User: The target is the paired amphipathic helix protein from Trifolieae, possibly just one domain of it.

Target sequence: MKRIYADRPVIDHAYVSEYMHKLKDRFLNAPHVFPSFINIVSSYLHGEKSFDVVIREVGLLFEGNGDDLIDELNNWFSS

Starting antibody Fv, numbered sequentially along each chain: VH: QVQLQQPGAEVVKPGASVRLSCKASGYTFTSYYINWVKQRPGQGLEWIGNIYPANGKTNHNEKFKSKATLTADTSSSTAYMQLSSLTSDDSAVYYCARGNKLVGSSDYWGQGTTLTVSS VL: DVQMTQSPASLSVSVGETVTITCRASENIRGDLAWYQQKQGKSPQLLVYAADTLQAGVPSRFSGSGSGTQYSLKINSLQSEDFGSYYCQHADYRSSTFGSGTKLEIK

In silico complex, binder last:
């Protein structure tokens, strides 16, 4: 299902900081996840990837270990 | 390739103002912070502040809040730092560096501008 | 403002030795710590971010560790190109502080 677009709000930096800390902590035993996530999301922020592609790639990256983090990411970009 | 181009040197008189430039290329200028860092001769690194070019929002080290004004011109992919009321204490190398929006570290640095404040 | 206490201020060591540089934050910084190398006359270069994540292209003999208020940069099997100055940074885009630096010199 396509997300309905509105003007994207400026991302709250405090929210992003907390998200990134949570992500790093969740994947301490999979250290490639943190830098890979940064690359995937940076591509979306630069307009290089669609949101659907980002969610799919992050889903593959997390291998089922971050459903709550994916839910947050969906809410982050849905507004 | 990501590049941040800075003039090599500037010489100015005490009491004047100067505007230092940082021209970005090889990436989307509006999607990253530009940090500014001071280094006096033989001294360590000191964070001045940054700007997010997409919206012009700035953050400052309190020490530099009245000294440094940070701006960006998105049409030319150039960040600027204006230093006012220059004294000899302002003589230093000034770096610009690219900051990732998701983390606070600076992954690419300019070559620095050596500012000399001299009568 | 977070204060960063970096030690030692200088080290004189030989090629092949293992070096540890430490950085203490005045409060818990939750791993928001970066390490930079600056060779004489050059710009700083990022080595480690988020306390322990190695920047792409940085040799694996460099490693970062720590949490809370205590952080370290370790250099195994020091090479001749590793001499220079090293800085830690509390890396927060809203407010940032560098450590005072560590000068690493050849013995």
């Amino acid at each position: 299902m396509k997300r309905i677009y509105a003007d994207r709000p400026v991302i709250d930096h405090a929210y992003v900081s907390e998200y990134m800390h949570k992500l790093k902590d969740r994947f301490l035993n999979a250290p490639h996840v943190f830098p890979s996530f940064i690359n995937i999301v940076s591509s979306y922020l630069h307009g290089e990837k669609s949101f659907d592609v980002v969610i799919r790639e992050v889903g593959l990256l997390f291998e089922g270990n971050g459903d709550d983090l994916i839910d947050e990411l969906n809410n982050w970009f849905s507004s | 390739q990501v590049q941040l181009q800075q003039p090599g040197a500037e010489v100015v008189k005490p009491g004047a103002s100067v505007r230092l430039s940082c021209k970005a290329s090889g990436y989307t200028f509006t999607s990253y912070y530009i940090n500014w860092v001071k280094q006096r001769p033989g001294q360590g690194l000191e964070w001045i502040g940054n700007i997010y070019p997409a919206n012009g929002k700035t953050n400052h080290n309190e020490k530099f809040k009245s000294k440094a004004t940070l701006t960006a011109d998105t049409s030319s992919s150039t960040a600027y730092m204006q230093l006012s009321s220059l004294t000899s204490d302002d003589s230093a190398v000034y770096y610009c560096a690219r900051g990732n929006k998701l983390v606070g570290s600076s992954d690419y640095w300019g070559q620095g501008t050596t500012l000399t404040v001299s009568s | 403002d977070v204060q960063m206490t970096q030690s030692p201020a200088s080290l004189s060591v030989s090629v092949g030795e293992t070096v540890t540089i430490t950085c203490r934050a005045s409060e818990n910084i939750r791993g928001d710590l970066a390490w930079y190398q600056q060779k004489q006359g050059k710009s700083p270069q990022l080595l480690v971010y988020a306390a322990d994540t190695l920047q792409a292209g940085v040799p694996s003999r460099f490693s970062g560790s720590g949490s809370g208020t205590q952080y370290s940069l370790k250099i195994n099997s020091l090479q001749s190109e590793d001499f220079g100055s090293y800085y830690c940074q509390h890396a927060d885009y809203r407010s940032s502080t560098f450590g005072s630096g560590t000068k690493l010199e050849i013995k």

Advisor: All structures and effects on binding here are a model's predictions, presumably reasonable but not measured.

User: Heavy Val103 rests against target Phe34. What does Val103→Phe do?

Advisor: The variant is inferior by the score, and no reliable binding pose emerges. The ring may be too bulky for the space beside Phe34.

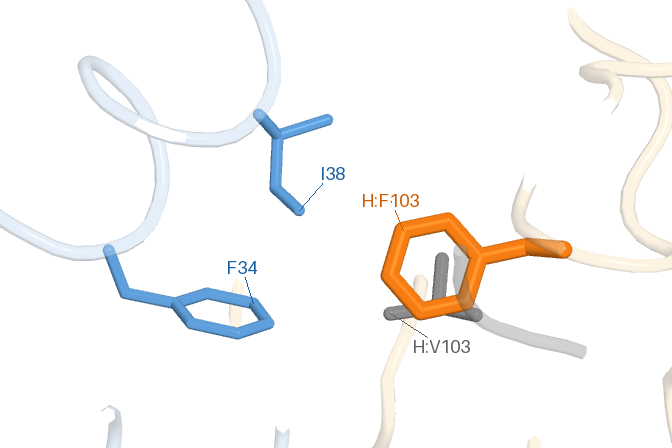
Heavy Val103→Phe near target Phe34 and Ile38, with the old side chain gray, the new one orange and target residues blue. Dashes in these pictures mark polar contacts in a single prediction; a bond that most other predictions lack is treated as absent in the text.

User: Heavy Thr28 touches target His46. How about Thr28→Asp?

Advisor: It is predicted to be neutral, so the baseline stays. Asp only grazes target Leu45 and His46, suggesting that this contact contributes little.

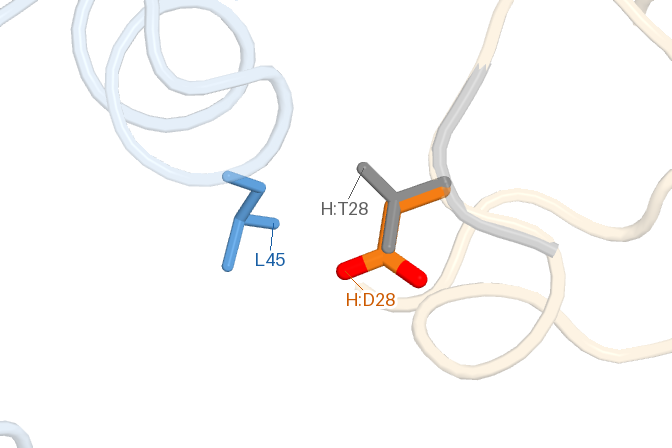
Heavy Thr28→Asp near target Leu45, with the old binder overlaid on the new pose.

User: Heavy Tyr33 lies against target His13 and hydrogen-bonds to it. What happens with Tyr33→Val?

Advisor: The predicted effect is negative, and the pose becomes uncertain. Valine is probably too short to replace the ring against His13.

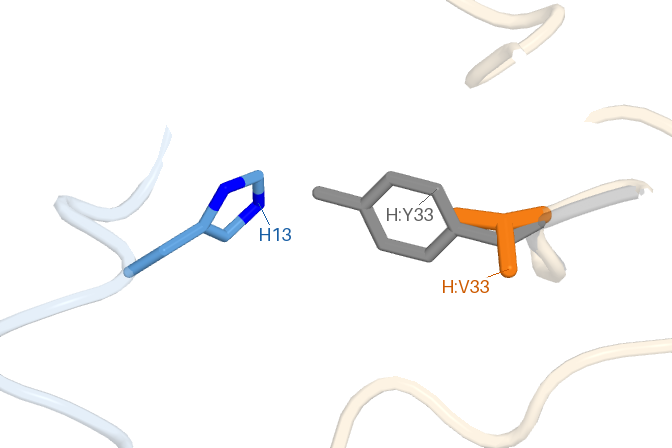
Heavy Tyr33→Val near target His13, with the variant overlaid on the earlier pose.

User: And heavy Tyr33→Arg, at that same His13 contact?

Advisor: This also underperforms in silico, with no dependable pose. Arginine has reach, but a flexible, charged chain seems a poor substitute for an aromatic ring.

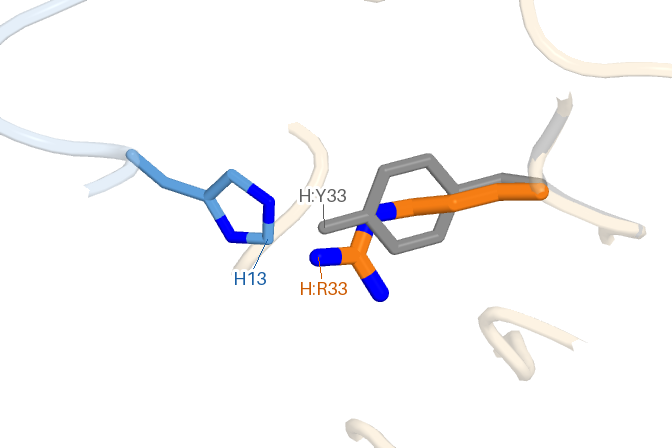
Heavy Tyr33→Arg near target His13, with the variant overlaid on the earlier pose.

User: Heavy Ser31 just brushes target Leu45 and His46. What about Ser31→Tyr?

Advisor: The modelled interface improves, and this becomes the baseline. Tyr31 sits against target Leu45 and Arg8 and hydrogen-bonds to Arg8, likely using surface that serine cannot reach.

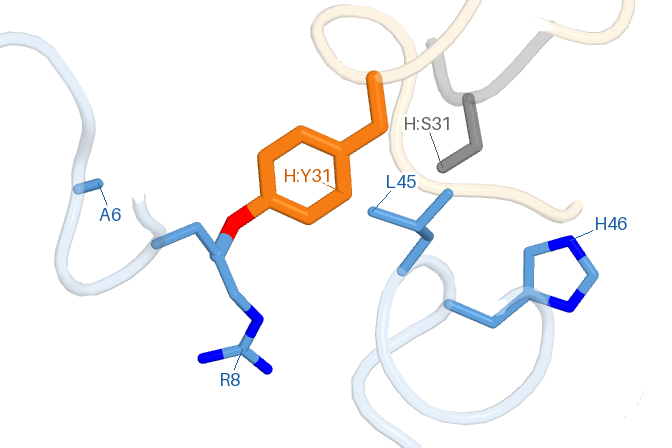
Heavy Ser31→Tyr with target Ala6, Arg8, Leu45 and His46.

User: Light Asp52 forms a salt bridge with target Lys24. How does Asp52→Gln fare?

Advisor: It is predicted to be strongly deleterious, leaving no trustworthy pose. Glutamine is polar but uncharged, so the lost charge pairing is the likely cause.

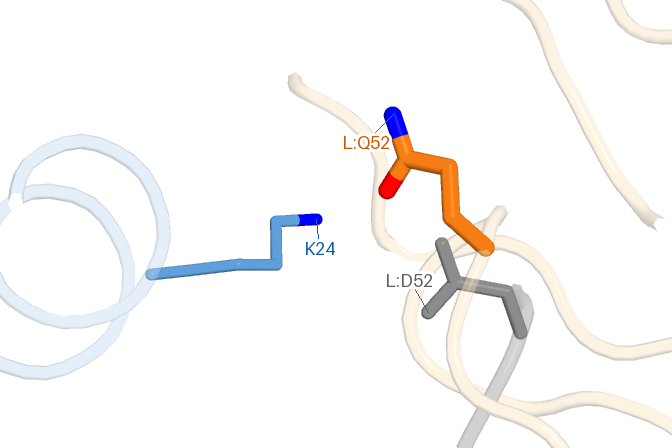
Light Asp52→Gln beside target Lys24.

User: Light Thr53 contacts target Phe34 and Pro35. What does Thr53→Phe bring?

Advisor: The variant is level by the score and is not kept. The ring meets target Lys24, Pro31, Phe34 and Pro35, and light Asp92 and Arg94 pick up target His13. However, heavy Tyr33 loses His13 and light Tyr49 loses target Ile38, so gains and losses may cancel.

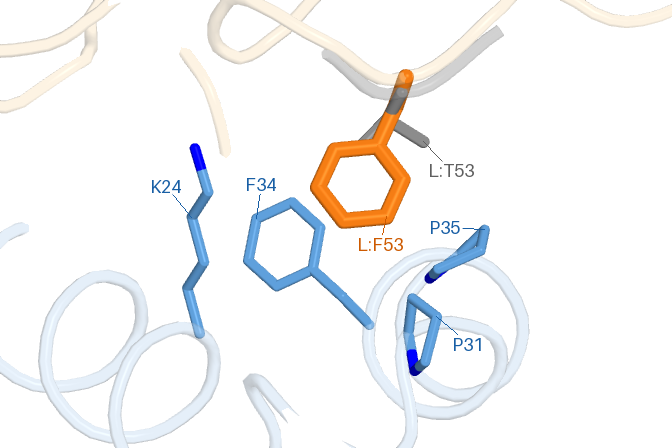
Light Thr53→Phe with target Lys24, Pro31, Phe34 and Pro35.

User: Heavy Tyr52 leans on target His13. What follows from Tyr52→Ser?

Advisor: The modelled interface is about as good, and the baseline stands. Serine hardly reaches His13; light Tyr93 gains target Ala14, while light Thr53 loses target Phe34. This ring appears dispensable.

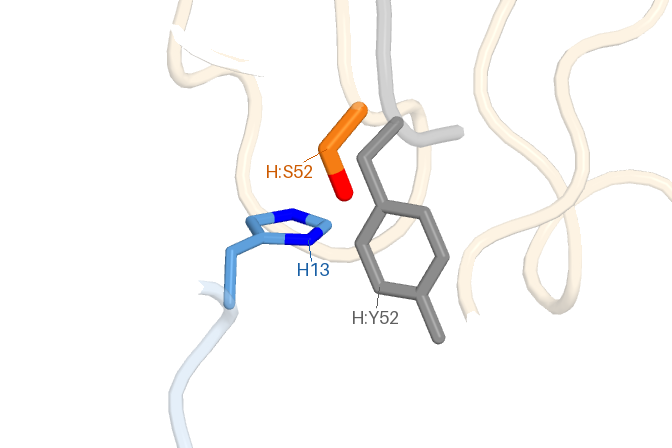
Heavy Tyr52→Ser beside target His13.

User: Heavy Tyr33 still offers target His13 a ring and a hydrogen bond. What about Tyr33→Phe?

Advisor: The predicted effect is negligible, so Tyr stays. Phe keeps the His13 contact without the hydrogen bond, and light Thr53 slips off target Phe34. Together with Val and Arg, this suggests that the ring matters more than the hydroxyl.

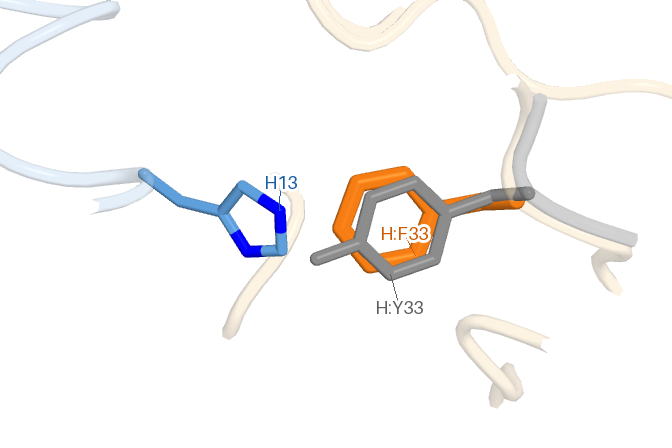
Heavy Tyr33→Phe beside target His13.

User: Back at the salt bridge to target Lys24, what does light Asp52→Ile do?

Advisor: The modelled interface deteriorates sharply, with no convincing pose. Neither a polar nor a hydrophobic replacement serves here, which points to the negative charge.

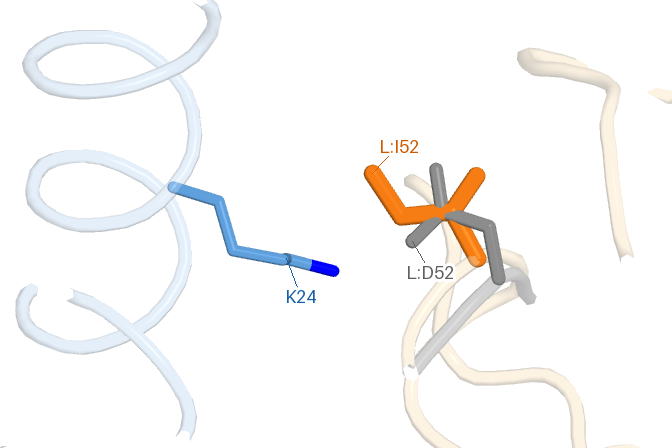
Light Asp52→Ile beside target Lys24.

User: Heavy Lys101 lies against target Ile11. How does Lys101→Phe compare?

Advisor: It outperforms the baseline by a wide margin in silico and takes its place. Phe101 only skims target Val16, Leu45 and Trp76, so the contacts alone don't explain the gain. Removing a charge from hydrophobic surroundings may help.

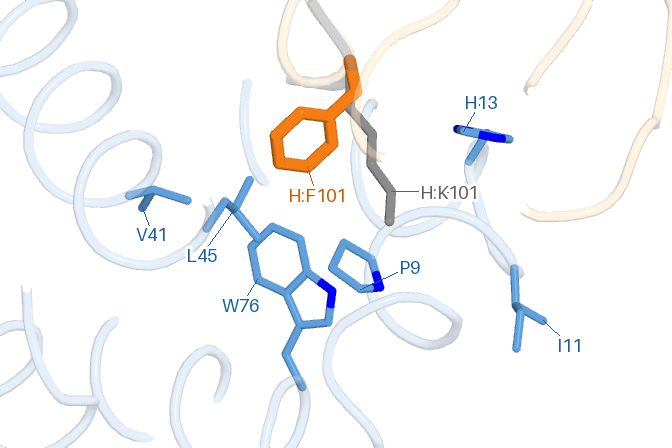
Heavy Lys101→Phe with target Pro9, Ile11, His13, Val41, Leu45 and Trp76.

User: Light Arg30 makes a salt bridge with target Glu18 and touches target His21. What about Arg30→His?

Advisor: The mutation is predicted to be deleterious. Histidine keeps the His21 contact but loses the salt bridge, probably because it is shorter and mostly uncharged. New contacts from heavy Tyr31 to target Arg8 and from the heavy Phe101 backbone to target His13 apparently don't compensate.

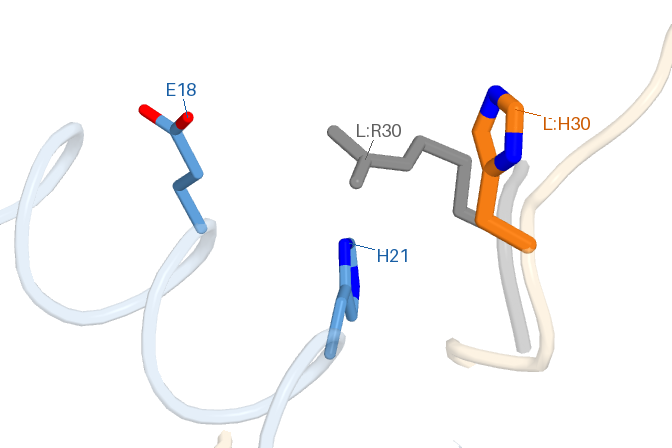
Light Arg30→His with target Glu18 and His21.

User: In this baseline, heavy Tyr31 rests on target Leu45. What happens with Tyr31→Arg?

Advisor: The variant is inferior by the score. Arginine still touches Leu45, so the contacts leave the drop unexplained; a flat ring may cover the leucine better.

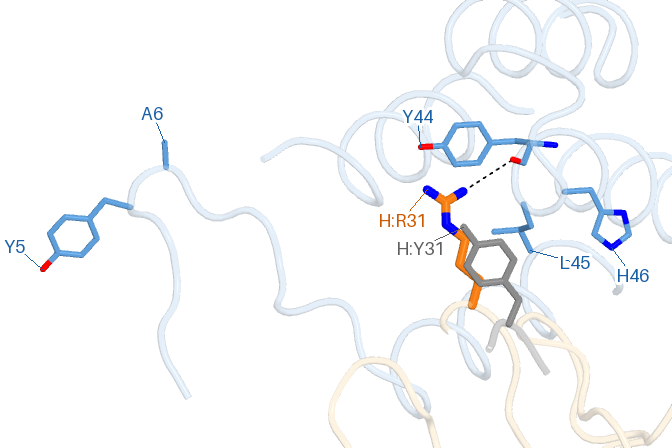
Heavy Tyr31→Arg with target Tyr5, Ala6, Tyr44, Leu45 and His46.

User: Light Thr53 now hydrogen-bonds to target Lys24 and touches target Pro35. How does Thr53→Phe fare with heavy Phe101 present?

Advisor: Here the predicted effect is positive, and the mutation joins the baseline. The ring again meets target Lys24, Pro31, Phe34 and Pro35. Heavy Asn55 gains target Val10, and heavy Phe101 gains target Ile11 and His13. The earlier losses elsewhere don't recur, which may let the added packing pay off.

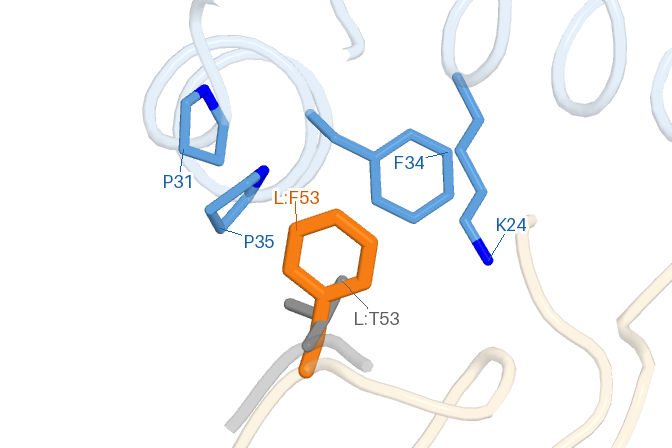
Light Thr53→Phe in the heavy Phe101 background, with target Lys24, Pro31, Phe34 and Pro35.

User: Heavy Leu102 nestles among target Met20, Ile38 and Val41. What does Leu102→Phe do?

Advisor: It is superior by the score and is carried forward. Phe keeps those partners and adds target Phe37, Leu45 and Trp76. Filling this hydrophobic pocket more fully seems to outweigh losing heavy Tyr32's contact with target His46 and heavy Tyr33's hydrogen bond to target His13.

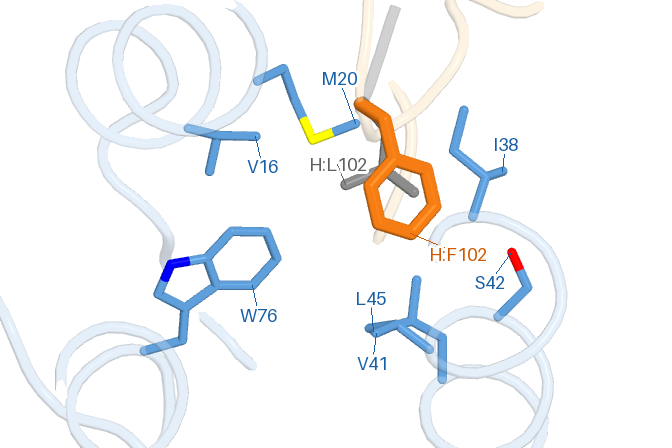
Heavy Leu102→Phe with target Val16, Met20, Ile38, Val41, Ser42, Leu45 and Trp76.

User: Light Tyr93 sits against target His13. What about Tyr93→Phe?

Advisor: It is predicted to be neutral and is not adopted. Phe touches target His13 and Ser17, while heavy Asn55 loses target Val10. The hydroxyl seems to add little.

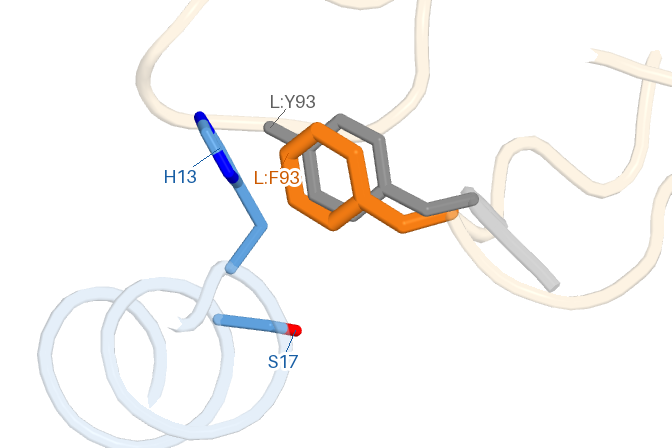
Light Tyr93→Phe with target His13 and Ser17.

User: Light Tyr49, a framework residue, contacts target Phe34. What does Tyr49→Gly do?

Advisor: The variant underperforms badly in silico. Glycine makes no lasting target contact, and light Phe53 trades target Lys24 for Ile38. Removing the ring probably leaves a gap beside Phe34 and deprives Phe53 of support.

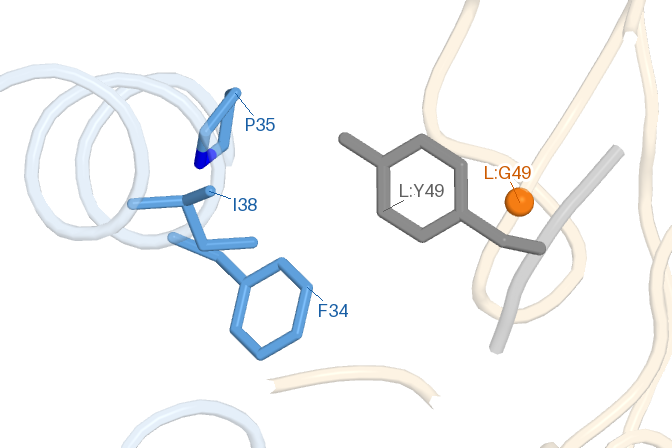
Light Tyr49→Gly with target Phe34, Pro35 and Ile38.

User: Which design comes out best overall?

Advisor: The one combining heavy Ser31→Tyr, Lys101→Phe and Leu102→Phe with light Thr53→Phe. It is far superior to the start by the score, and its interface is confidently predicted.

Final sequence: VH: QVQLQQPGAEVVKPGASVRLSCKASGYTFTYYYINWVKQRPGQGLEWIGNIYPANGKTNHNEKFKSKATLTADTSSSTAYMQLSSLTSDDSAVYYCARGNFFVGSSDYWGQGTTLTVSS VL: DVQMTQSPASLSVSVGETVTITCRASENIRGDLAWYQQKQGKSPQLLVYAADFLQAGVPSRFSGSGSGTQYSLKINSLQSEDFGSYYCQHADYRSSTFGSGTKLEIK

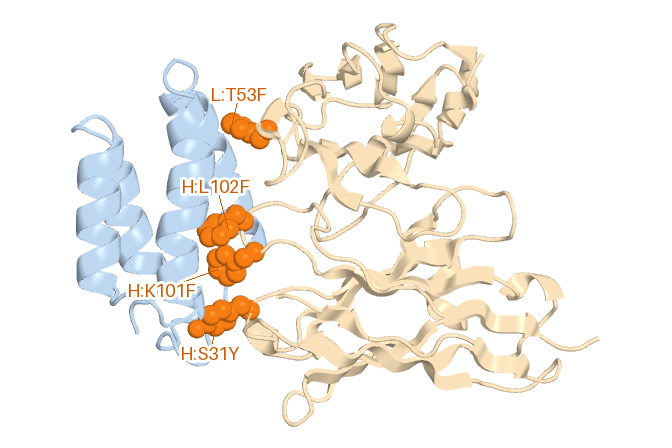
The final complex, with the target pale blue, the binder pale orange and side chains that differ from the start as orange spheres.

User: What does this target want from a binder?

Advisor: The predictions favor aromatic rings on its hydrophobic surface. Heavy Phe102 fills the pocket of target Met20, Phe37, Ile38, Val41, Leu45 and Trp76, with heavy Phe101 alongside at Ile11, His13, Leu45 and Trp76. Heavy Tyr31 covers target Arg8 and Leu45. Around target Phe34, they favor light Tyr49, a compact valine at heavy 103 and, once heavy Phe101 is present, light Phe53. Target His13 appears to want a ring at heavy 33, either Tyr or Phe.

They also favor two charge pairs: light Asp52 with target Lys24, and light Arg30 with target Glu18. Heavy 28, heavy 52 and light 93 tolerate the mutations tried. The changes to avoid are breaking either salt bridge, removing the rings at light 49 or heavy 33, placing a positive charge at heavy 31 or 101, and enlarging heavy 103 to Phe.